User: The target is an NADPH-dependent FMN reductase from Aneurinibacillus.

Target sequence: MADIISISGGISPSSRTSSVVRYLNTLIGHQGLHTVSFTVRDIPAEDLVYGRFDSPVVHNISTLIEEASGVIIATPVYKAAYAGGLKALLDLLSRDALANKVVLPLAVGGTLSHLLSIDYALKPVLSALGARYILGGVYLLDSSIEVVSDGTIRVDEENNQRLKRSLHEFITVIKQNQEVPVRT

Starting nanobody, numbered sequentially along the chain: EVQLQASGGGFVQPGGSLRLSCAASGSTSSLLIVGWFRQAPGKEREFVSAILWLFSDTSYYADSVKGRFTISRDNSKNTVYLQMNSLRAEDTATYYCAPIRRIRNLGEAAYWGQGTQVTVSS

Here is the predicted structure of the unmutated complex.
């Protein structure tokens, strides 16, 4: 059972953003929850660039999101905002794709001057996709993240605690929502 | 419909290795997940492993096979593989590959095809 879908907007095979997502997936797995995770690199480039609304890959992603209770949206900060490849994927989803989902945004940027990129760039797009339960998220400096040989990460204790607290809040809200029946 | 055909079984000694193949044909673009299941004589079918079709290498394993089995996919051949290492007598079973429609129900195959026999004997 996939409780959580994790989407990384990282475009590099060695993306720090994608490595943080893998770390979060490990923590989620320790809690007995199932995740499906992928990056924009997993989607055929022509499907994204040419706006192929009938893409079989995009259809499968939509089905996974529909099954999930929570969605993690992680992105590098490019041009004070989120990754263009992430936006290209989001543009192919239905208007209500994030309705009734708990959303945890995460950003990795090169400067603290872009702290508000989550609030002012990413969250408005998530709201346009029907998200109403968007957590505050986590902004990390890319310089604070060390990717080790097996793709795991090292962060200082303060950032590690910020990640763990945000993830705990996310899981708590997901479990709370699962306990309340949704009228069909 | 989509058809999934398992192959690659055989006889192997404990500690040995085998690689199973699951070839997909037909309406393969409609697949979401490909799963491996097994059934030993007198026992119920049990989930072994699964992988997402078309994108992402996200994979799932039953606890009994974690660390010993590896699932993979070759999109150019429309084939899913199950690499089985460190085989044990309790791995003896008929192995099936099947489509799974929902990640919530990894233990539920949409339908079964013919299986391939794996026998591990000391």
């Amino acid at each position: 059972m996939a409780d959580i879908i994790s989407i990384s907007g990282g475009i590099s095979p060695s993306s720090r953003t994608s490595s943080v997502v893998r770390y979060l997936n490990t923590l989620i797995g320790h809690q007995g929850l199932h995740t499906v995770s992928f990056t924009v690199r997993d989607i055929p480039a022509e499907d994204l660039v040419y706006g192929r609304f009938d893409s079989p890959v995009v259809h499968n992603i939509s089905t996974l999101i529909e099954e999930a209770s929570g969605v993690i949206i992680a992105t590098p900060v490019y041009k004070a905002a989120y990754a263009g490849g992430l936006k290209a994927l989001l543009d192919l989803l239905s208007r209500d794709a994030l309705a009734n989902k708990v959303v945890l945004p995460l950003a990795v940027g090169g400067t603290l001057s872009h702290l508000l990129s989550i609030d002012y760039a990413l969250k408005p797009v998530l709201s346009a996709l029907g998200a109403r339960y968007i957590l505050g998220g986590v902004y990390l400096l890319d310089s604070s993240i060390e990717v080790v040989s097996d793709g795991t990460i090292r962060v200082d204790e303060e950032n590690n605690q910020r990640l763990k607290r945000s993830l705990h809040e996310f899981i708590t809200v997901i479990k709370q929502n699962q306990e309340v029946p949704v009228r069909t | 419909e989509v058809q999934l055909q398992a192959s690659g079984g055989g006889f192997v000694q404990p500690g040995g290795s085998l690689r199973l193949s699951c070839a997909a044909s037909g309406s393969t673009s409609s697949l979401l997940i490909v799963g491996w299941f097994r059934q030993a004589p007198g026992k119920e079918r049990e989930f072994v492993s699964a992988i997402l079709w078309l994108f992402s290498d996200t994979s799932y394993y039953a606890d009994s096979v974690k660390g010993r089995f590896t699932i993979s996919r070759d999109n150019s051949k429309n084939t899913v593989y199950l690499q089985m290492n460190s085989l044990r007598a309790e791995d003896t079973a008929t192995y099936y590959c099947a489509p799974i429609r929902r990640i919530r129900n990894l233990g539920e195959a949409a339908y079964w095809g013919q299986g391939t026999q794996v026998t591990v004997s000391s």

Reply: All structures and binding outcomes here are computed rather than measured.

User: What does S29L+T58E do to the nanobody?

Reply: Predicted binding is much stronger, and this becomes the current lead. In CDR1, S29 lay against target P56, while L29 meets V57, a suitable hydrophobic partner. In CDR2, position 58 trades a hydrogen bond to the target's S37 backbone for one to H34. The pose also shifts, bringing hydrogen bonds from binder S30 to target N60 and between the backbones of binder S56 and target S37. Binder R102 gains a salt bridge to target E66. Neither mutation can take sole credit.

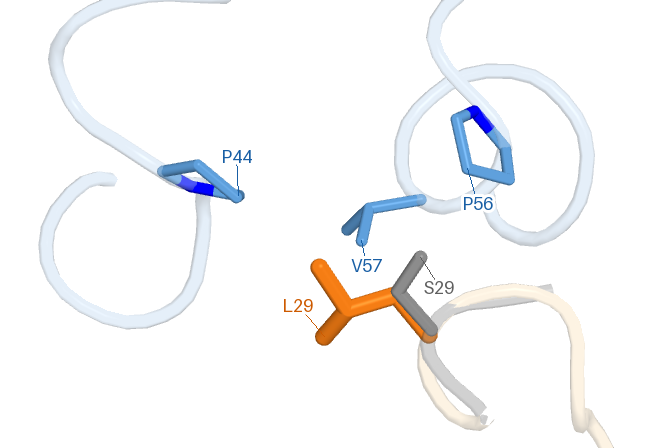
S29L near target P44, P56 and V57, with the old binder laid onto the new pose (old side chain gray, new orange, target blue). Each close-up shows one of several predicted models, with close polar atoms joined by dashes; some don't hold up in repeat predictions, and the text doesn't count them.

User: What about L31I+L54R?

Reply: Predicted affinity rises, so both join the current lead. I31 keeps the hydrogen bond its backbone makes to target N60. L54 only grazed target V57, whereas R54 rests against it and hydrogen-bonds to the D42 backbone. Arginine's long stem and polar tip plausibly suit this mixed surface.

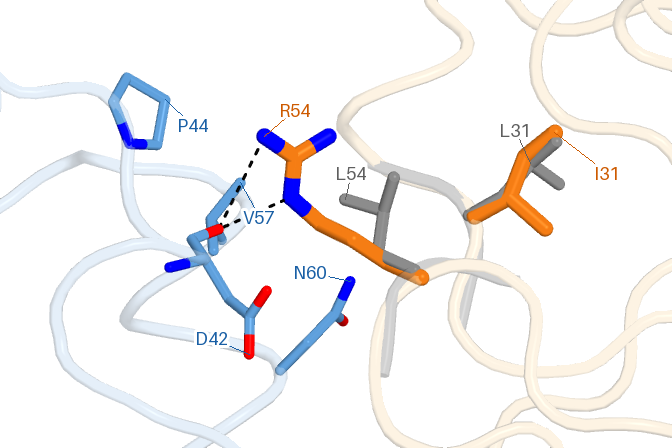
L54R and L31I near target D42, V57 and N60.

User: And L29Y+R102G?

Reply: The pair is predicted to destabilize the complex and is dropped. Y29 keeps target V57 and adds P44. In CDR3, however, glycine gives up R102's salt bridge to target E66 and its contact with T63, and binder R104 loses its hydrogen bond to the E67 backbone. Removing a positive charge beside these glutamates is the likelier cost.

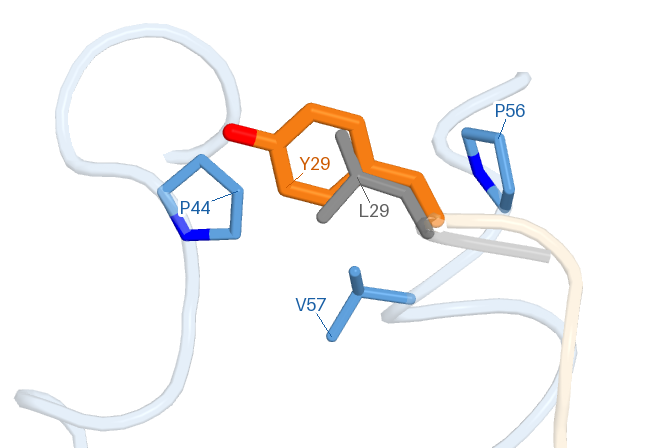
L29Y near target P44, P56 and V57.

User: How does T28V+I33V+I103L fare?

Reply: It is a better predicted binder and becomes the current lead. Positions 28 and 33 make no consistent target contact before or after. L103 retains I103's contact with target L64 and backbone hydrogen bond to E67 but leaves M1, and binder E58 loses its bond to target H34. These contacts don't explain the gain.

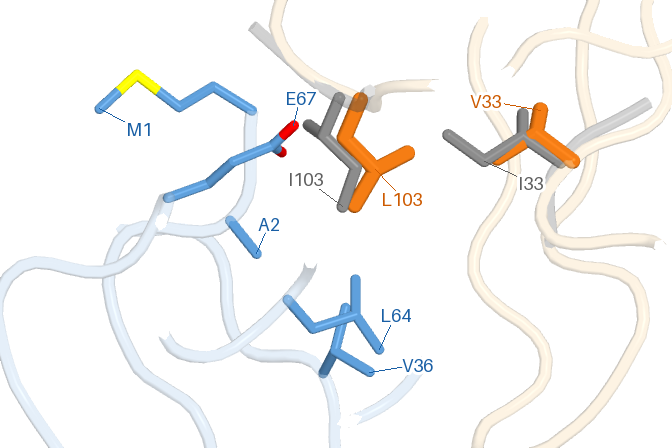
I103L and I33V near target M1, L64 and E67.

User: What happens with L29K+I31R+F55V?

Reply: Predicted binding is far weaker, and the lead stands. The variant has no reliable placement, so its contacts are unknown. In the lead, F55 in CDR2 nestles among target F38, D42, V57, I61 and L64. Valine may underfill that largely hydrophobic patch, though the new charges in CDR1 could also hurt.

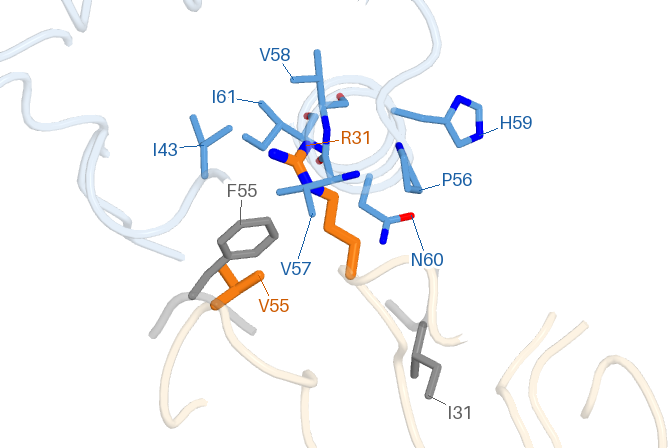
F55V and I31R laid onto the earlier pose, near target V57, N60 and I61.

User: And L32F+F55R+S56V?

Reply: Predicted affinity falls sharply, again without a trustworthy pose, so nothing is kept. L32 had rested against target N60 and L64, and S56 had hydrogen-bonded to the S37 backbone. Valine lacks serine's hydroxyl, and arginine brings charge to F55's greasy site. Either could plausibly contribute.

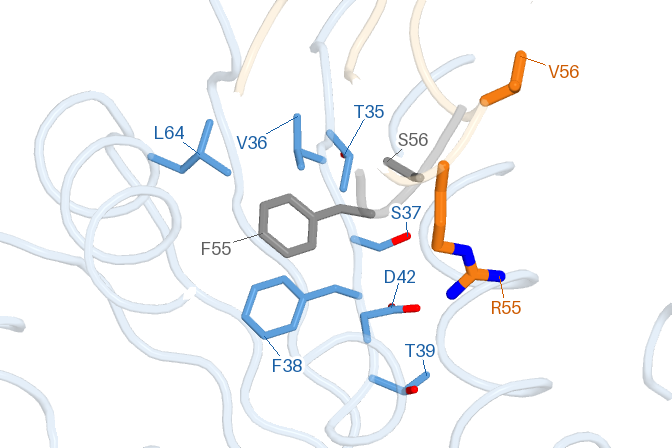
F55R and S56V laid onto the earlier pose, near target S37, F38 and L64.

User: What does I31L+E58Y do?

Reply: Predicted binding is about unchanged, and the lead stays. L31 preserves the bond to target N60, which uses the binder's backbone. Y58 touches target V36 as E58 did, adding contact with H34 and a hydrogen bond to the M1 backbone, without evident benefit.

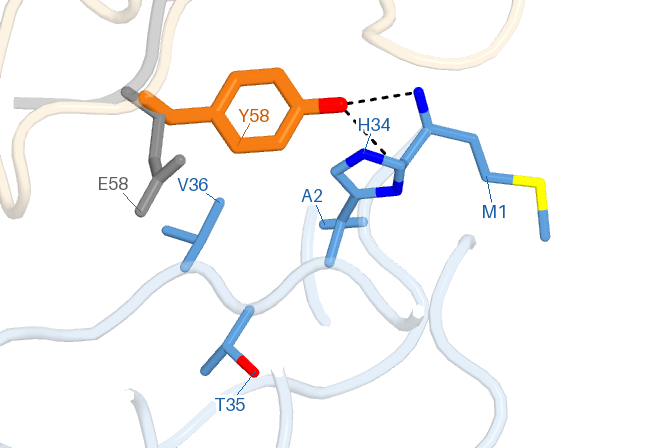
E58Y near target M1, H34 and V36.

User: How about I31T+S56L?

Reply: This is a far poorer predicted binder and is set aside. No dependable pose emerges to show what becomes of the bonds to target N60 and S37. Leucine may fit badly where the small, polar S56 meets the target's strand, but I31T could share the blame.

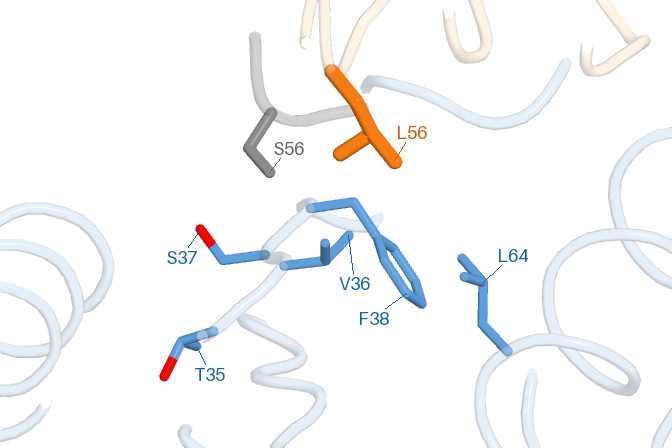
S56L near target V36, S37 and F38.

User: And L29F+S30G+F55I?

Reply: These are predicted to destabilize the complex greatly and are discarded. Of F55's partners, I55 keeps only target V57. F29 moves from V57 to target P56 and H59, and G30 loses the backbone bond to N60. Binder R54 and S56 also lose bonds to the backbones of target D42 and S37. Hydrophobicity alone seems insufficient at position 55, although glycine may also loosen CDR1.

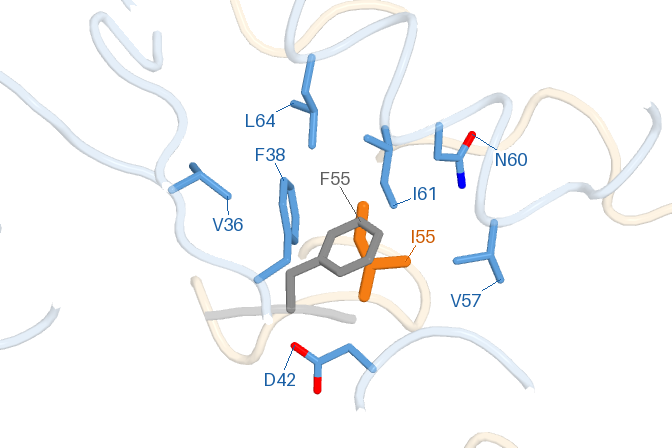
F55I near target F38, V57, I61 and L64.

User: What comes of F55Y+R101T?

Reply: Predicted affinity drops steeply, leaving the lead in place. Position 101 only brushes target T63 either way. Y55 keeps target F38, D42 and V57 and adds N60, but loses I61 and L64. Binder R54 lets go of its partners, and the backbone pairing of binder S56 with target S37 breaks. The added hydroxyl may keep the ring from settling into the hydrophobic patch.

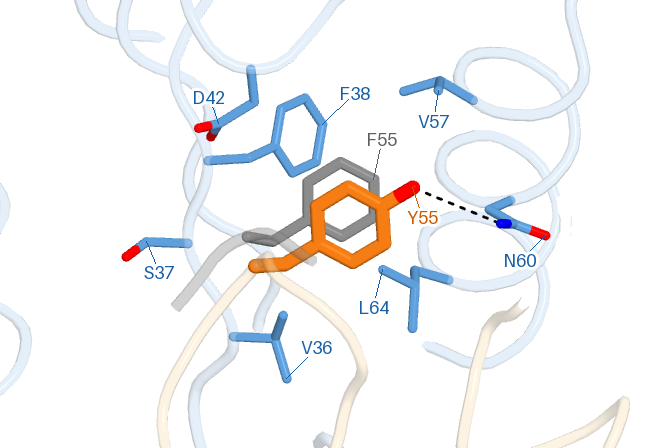
F55Y near target F38, D42, V57 and N60.

User: And F55W+S56R?

Reply: Predicted binding weakens greatly, so neither is adopted. W55 retains target F38, I61 and L64 but exchanges D42 and V57 for V36. R56 makes no lasting contact, forfeiting serine's bonds to target S37. Both may be too bulky, and their effects can't be separated.

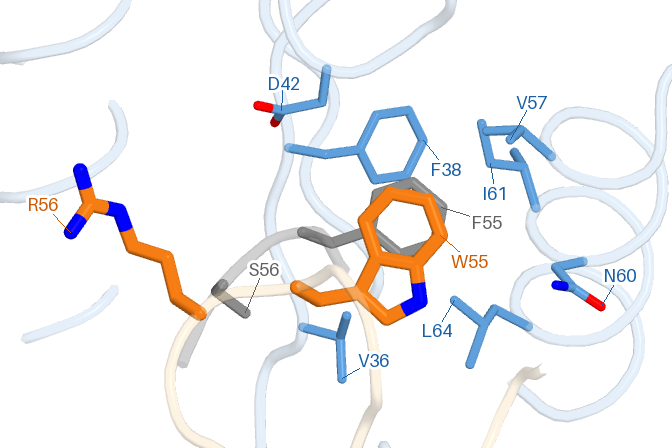
F55W and S56R near target V36, F38, I61 and L64.

User: What does L29F+E58S give?

Reply: Predicted affinity holds roughly level, and the lead is retained. F29 keeps target V57 and reaches P44, while S58 only skims T35 and V36, where E58 had rested against V36. Both positions seem tolerant, unless opposing effects cancel. This suggests L29F was not the main problem when combined with S30G+F55I.

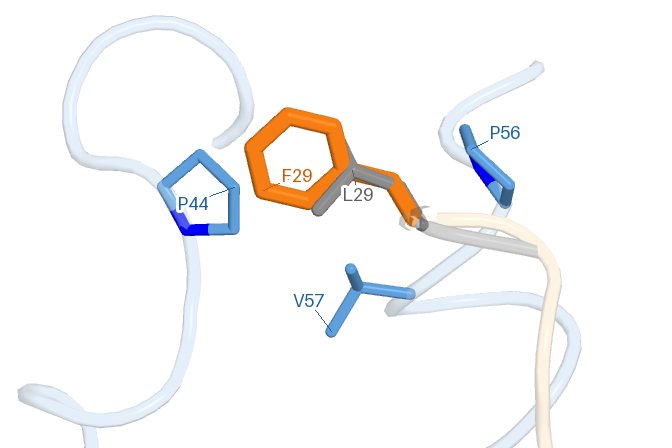
L29F near target P44, P56 and V57.

User: How does S30T+R102L compare?

Reply: It is a poorer predicted binder and isn't carried forward. T30 preserves the backbone bond to target N60 and adds contact with P56. L102 still touches target E67 but loses T63 and the lead's salt bridges to E66 and E67. As with R102G, the missing positive charge is a plausible cause.

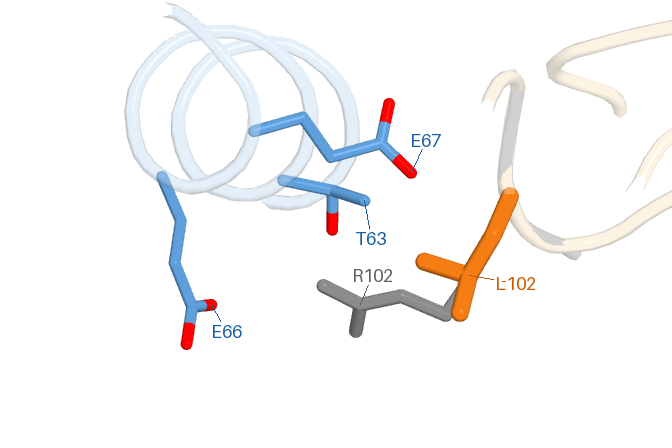
R102L near target T63, E66 and E67.

User: And L32F+S56N?

Reply: Predicted binding is weaker, so the lead remains. F32 keeps target N60 and L64 and adds T63. N56 hydrogen-bonds to the target backbone at T35 and S37, but without serine's backbone-to-backbone pairing. Binder L29, L103 and R104 also lose their holds on target V57, L64 and the E67 backbone, respectively. The larger side chains may nudge the loops out of position.

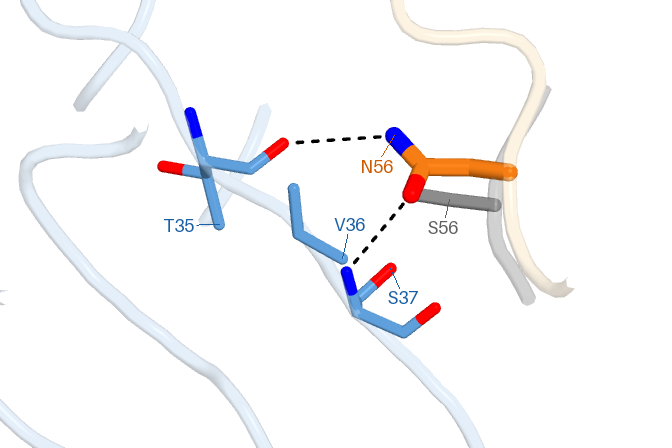
S56N near target T35, V36 and S37.

User: What about L52Y+F55Y?

Reply: The pair is predicted to strongly destabilize the complex and is left behind. Y52 keeps target V36 and adds L64. Y55 loses target V57, I61 and L64, and its backbone pairs with S37 in place of binder S56. Binder R54 again loses its partners. A second large drop with F55Y points toward that hydroxyl, though the mutation never appears alone.

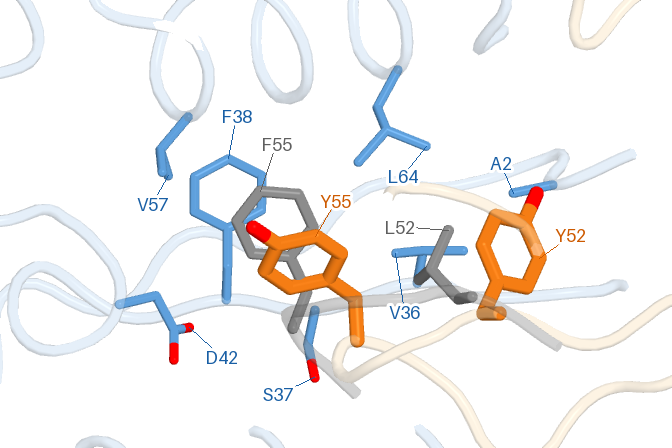
F55Y and L52Y near target V36, S37, F38 and L64.

User: And S56Y+L103F?

Reply: Predicted affinity falls a long way, and the lead is unchanged. Y56 keeps the backbone pairing with target S37 but loses serine's other hydrogen bond and snug contact there. F103 retains target L64 and E67 and adds M1 and A2, while binder F55 loses target D42 and V57. The added bulk may displace F55.

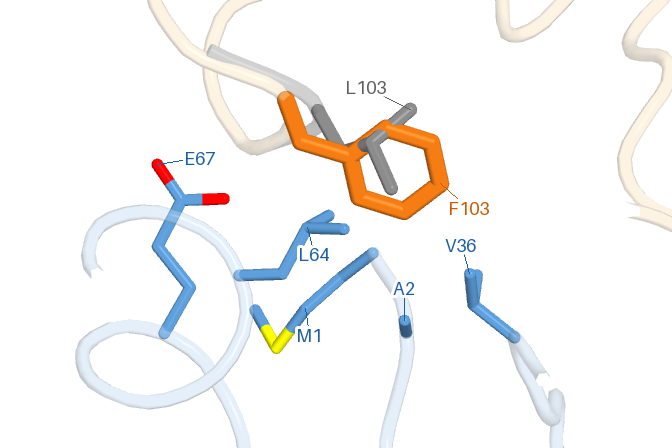
L103F near target M1, A2, L64 and E67.

User: What does S56Y+E58D do?

Reply: Predicted binding is weaker, so this pair is dropped. Y56 again keeps only the backbone pairing with target S37. D58 leaves target V36 and just grazes H34, while binder D57 picks up V36. Given the apparent tolerance at position 58, S56Y is the likelier cause. The steeper fall with S56Y+L103F hints that L103F carried its own cost.

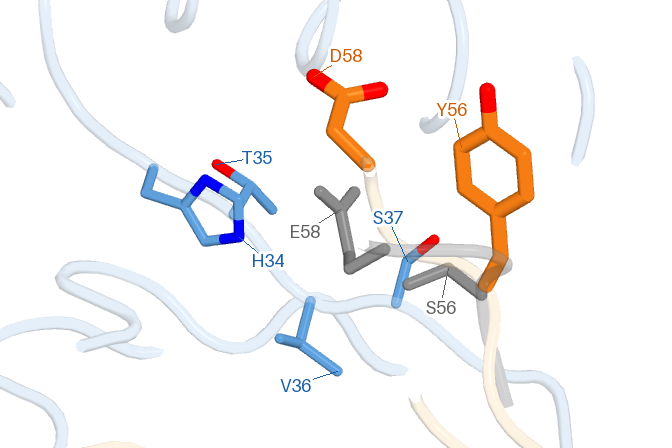
S56Y and E58D near target H34, V36 and S37.

User: Which design is best overall, and what does this target want?

Reply: The lead from round four, T28V+S29L+L31I+I33V+L54R+T58E+I103L, is a far better predicted binder than the start, with a confidently modelled interface.

Final sequence: EVQLQASGGGFVQPGGSLRLSCAASGSVLSILVVGWFRQAPGKEREFVSAILWRFSDESYYADSVKGRFTISRDNSKNTVYLQMNSLRAEDTATYYCAPIRRLRNLGEAAYWGQGTQVTVSS

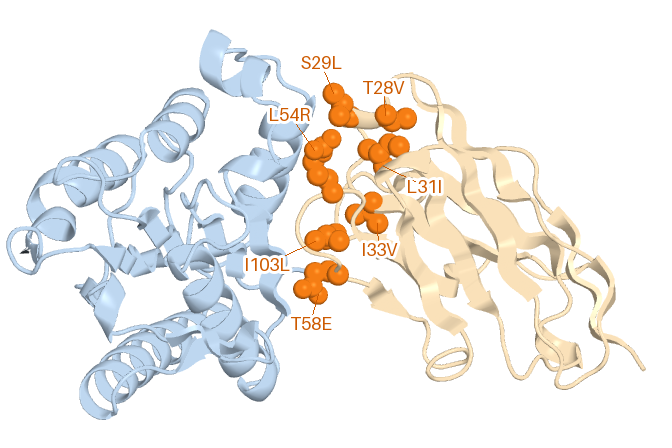
The final complex, with the target pale blue, the binder pale orange and side chains that differ from the start as orange spheres.

The predictions favor a CDR2 built around F55, whose nonpolar ring sits among target F38, V57, I61 and L64. Beside it they favor the small, hydrogen-bonding S56 against target S37, and R54 reaching V57 and the D42 backbone. In CDR3, they favor a positive R102 facing target E66 and E67, and an aliphatic L103 against L64. In CDR1, they favor a hydrophobic residue at 29 against target V57, L32 against L64, and backbone bonds from 30 and 31 to N60, with isoleucine or leucine at 31. Position 58 appears flexible.

They argue against replacing F55, enlarging S56 or removing R102's charge. Every round that did so lowered predicted affinity, though always alongside other mutations. Extra contacts from bulkier side chains did not make up for disturbing those positions.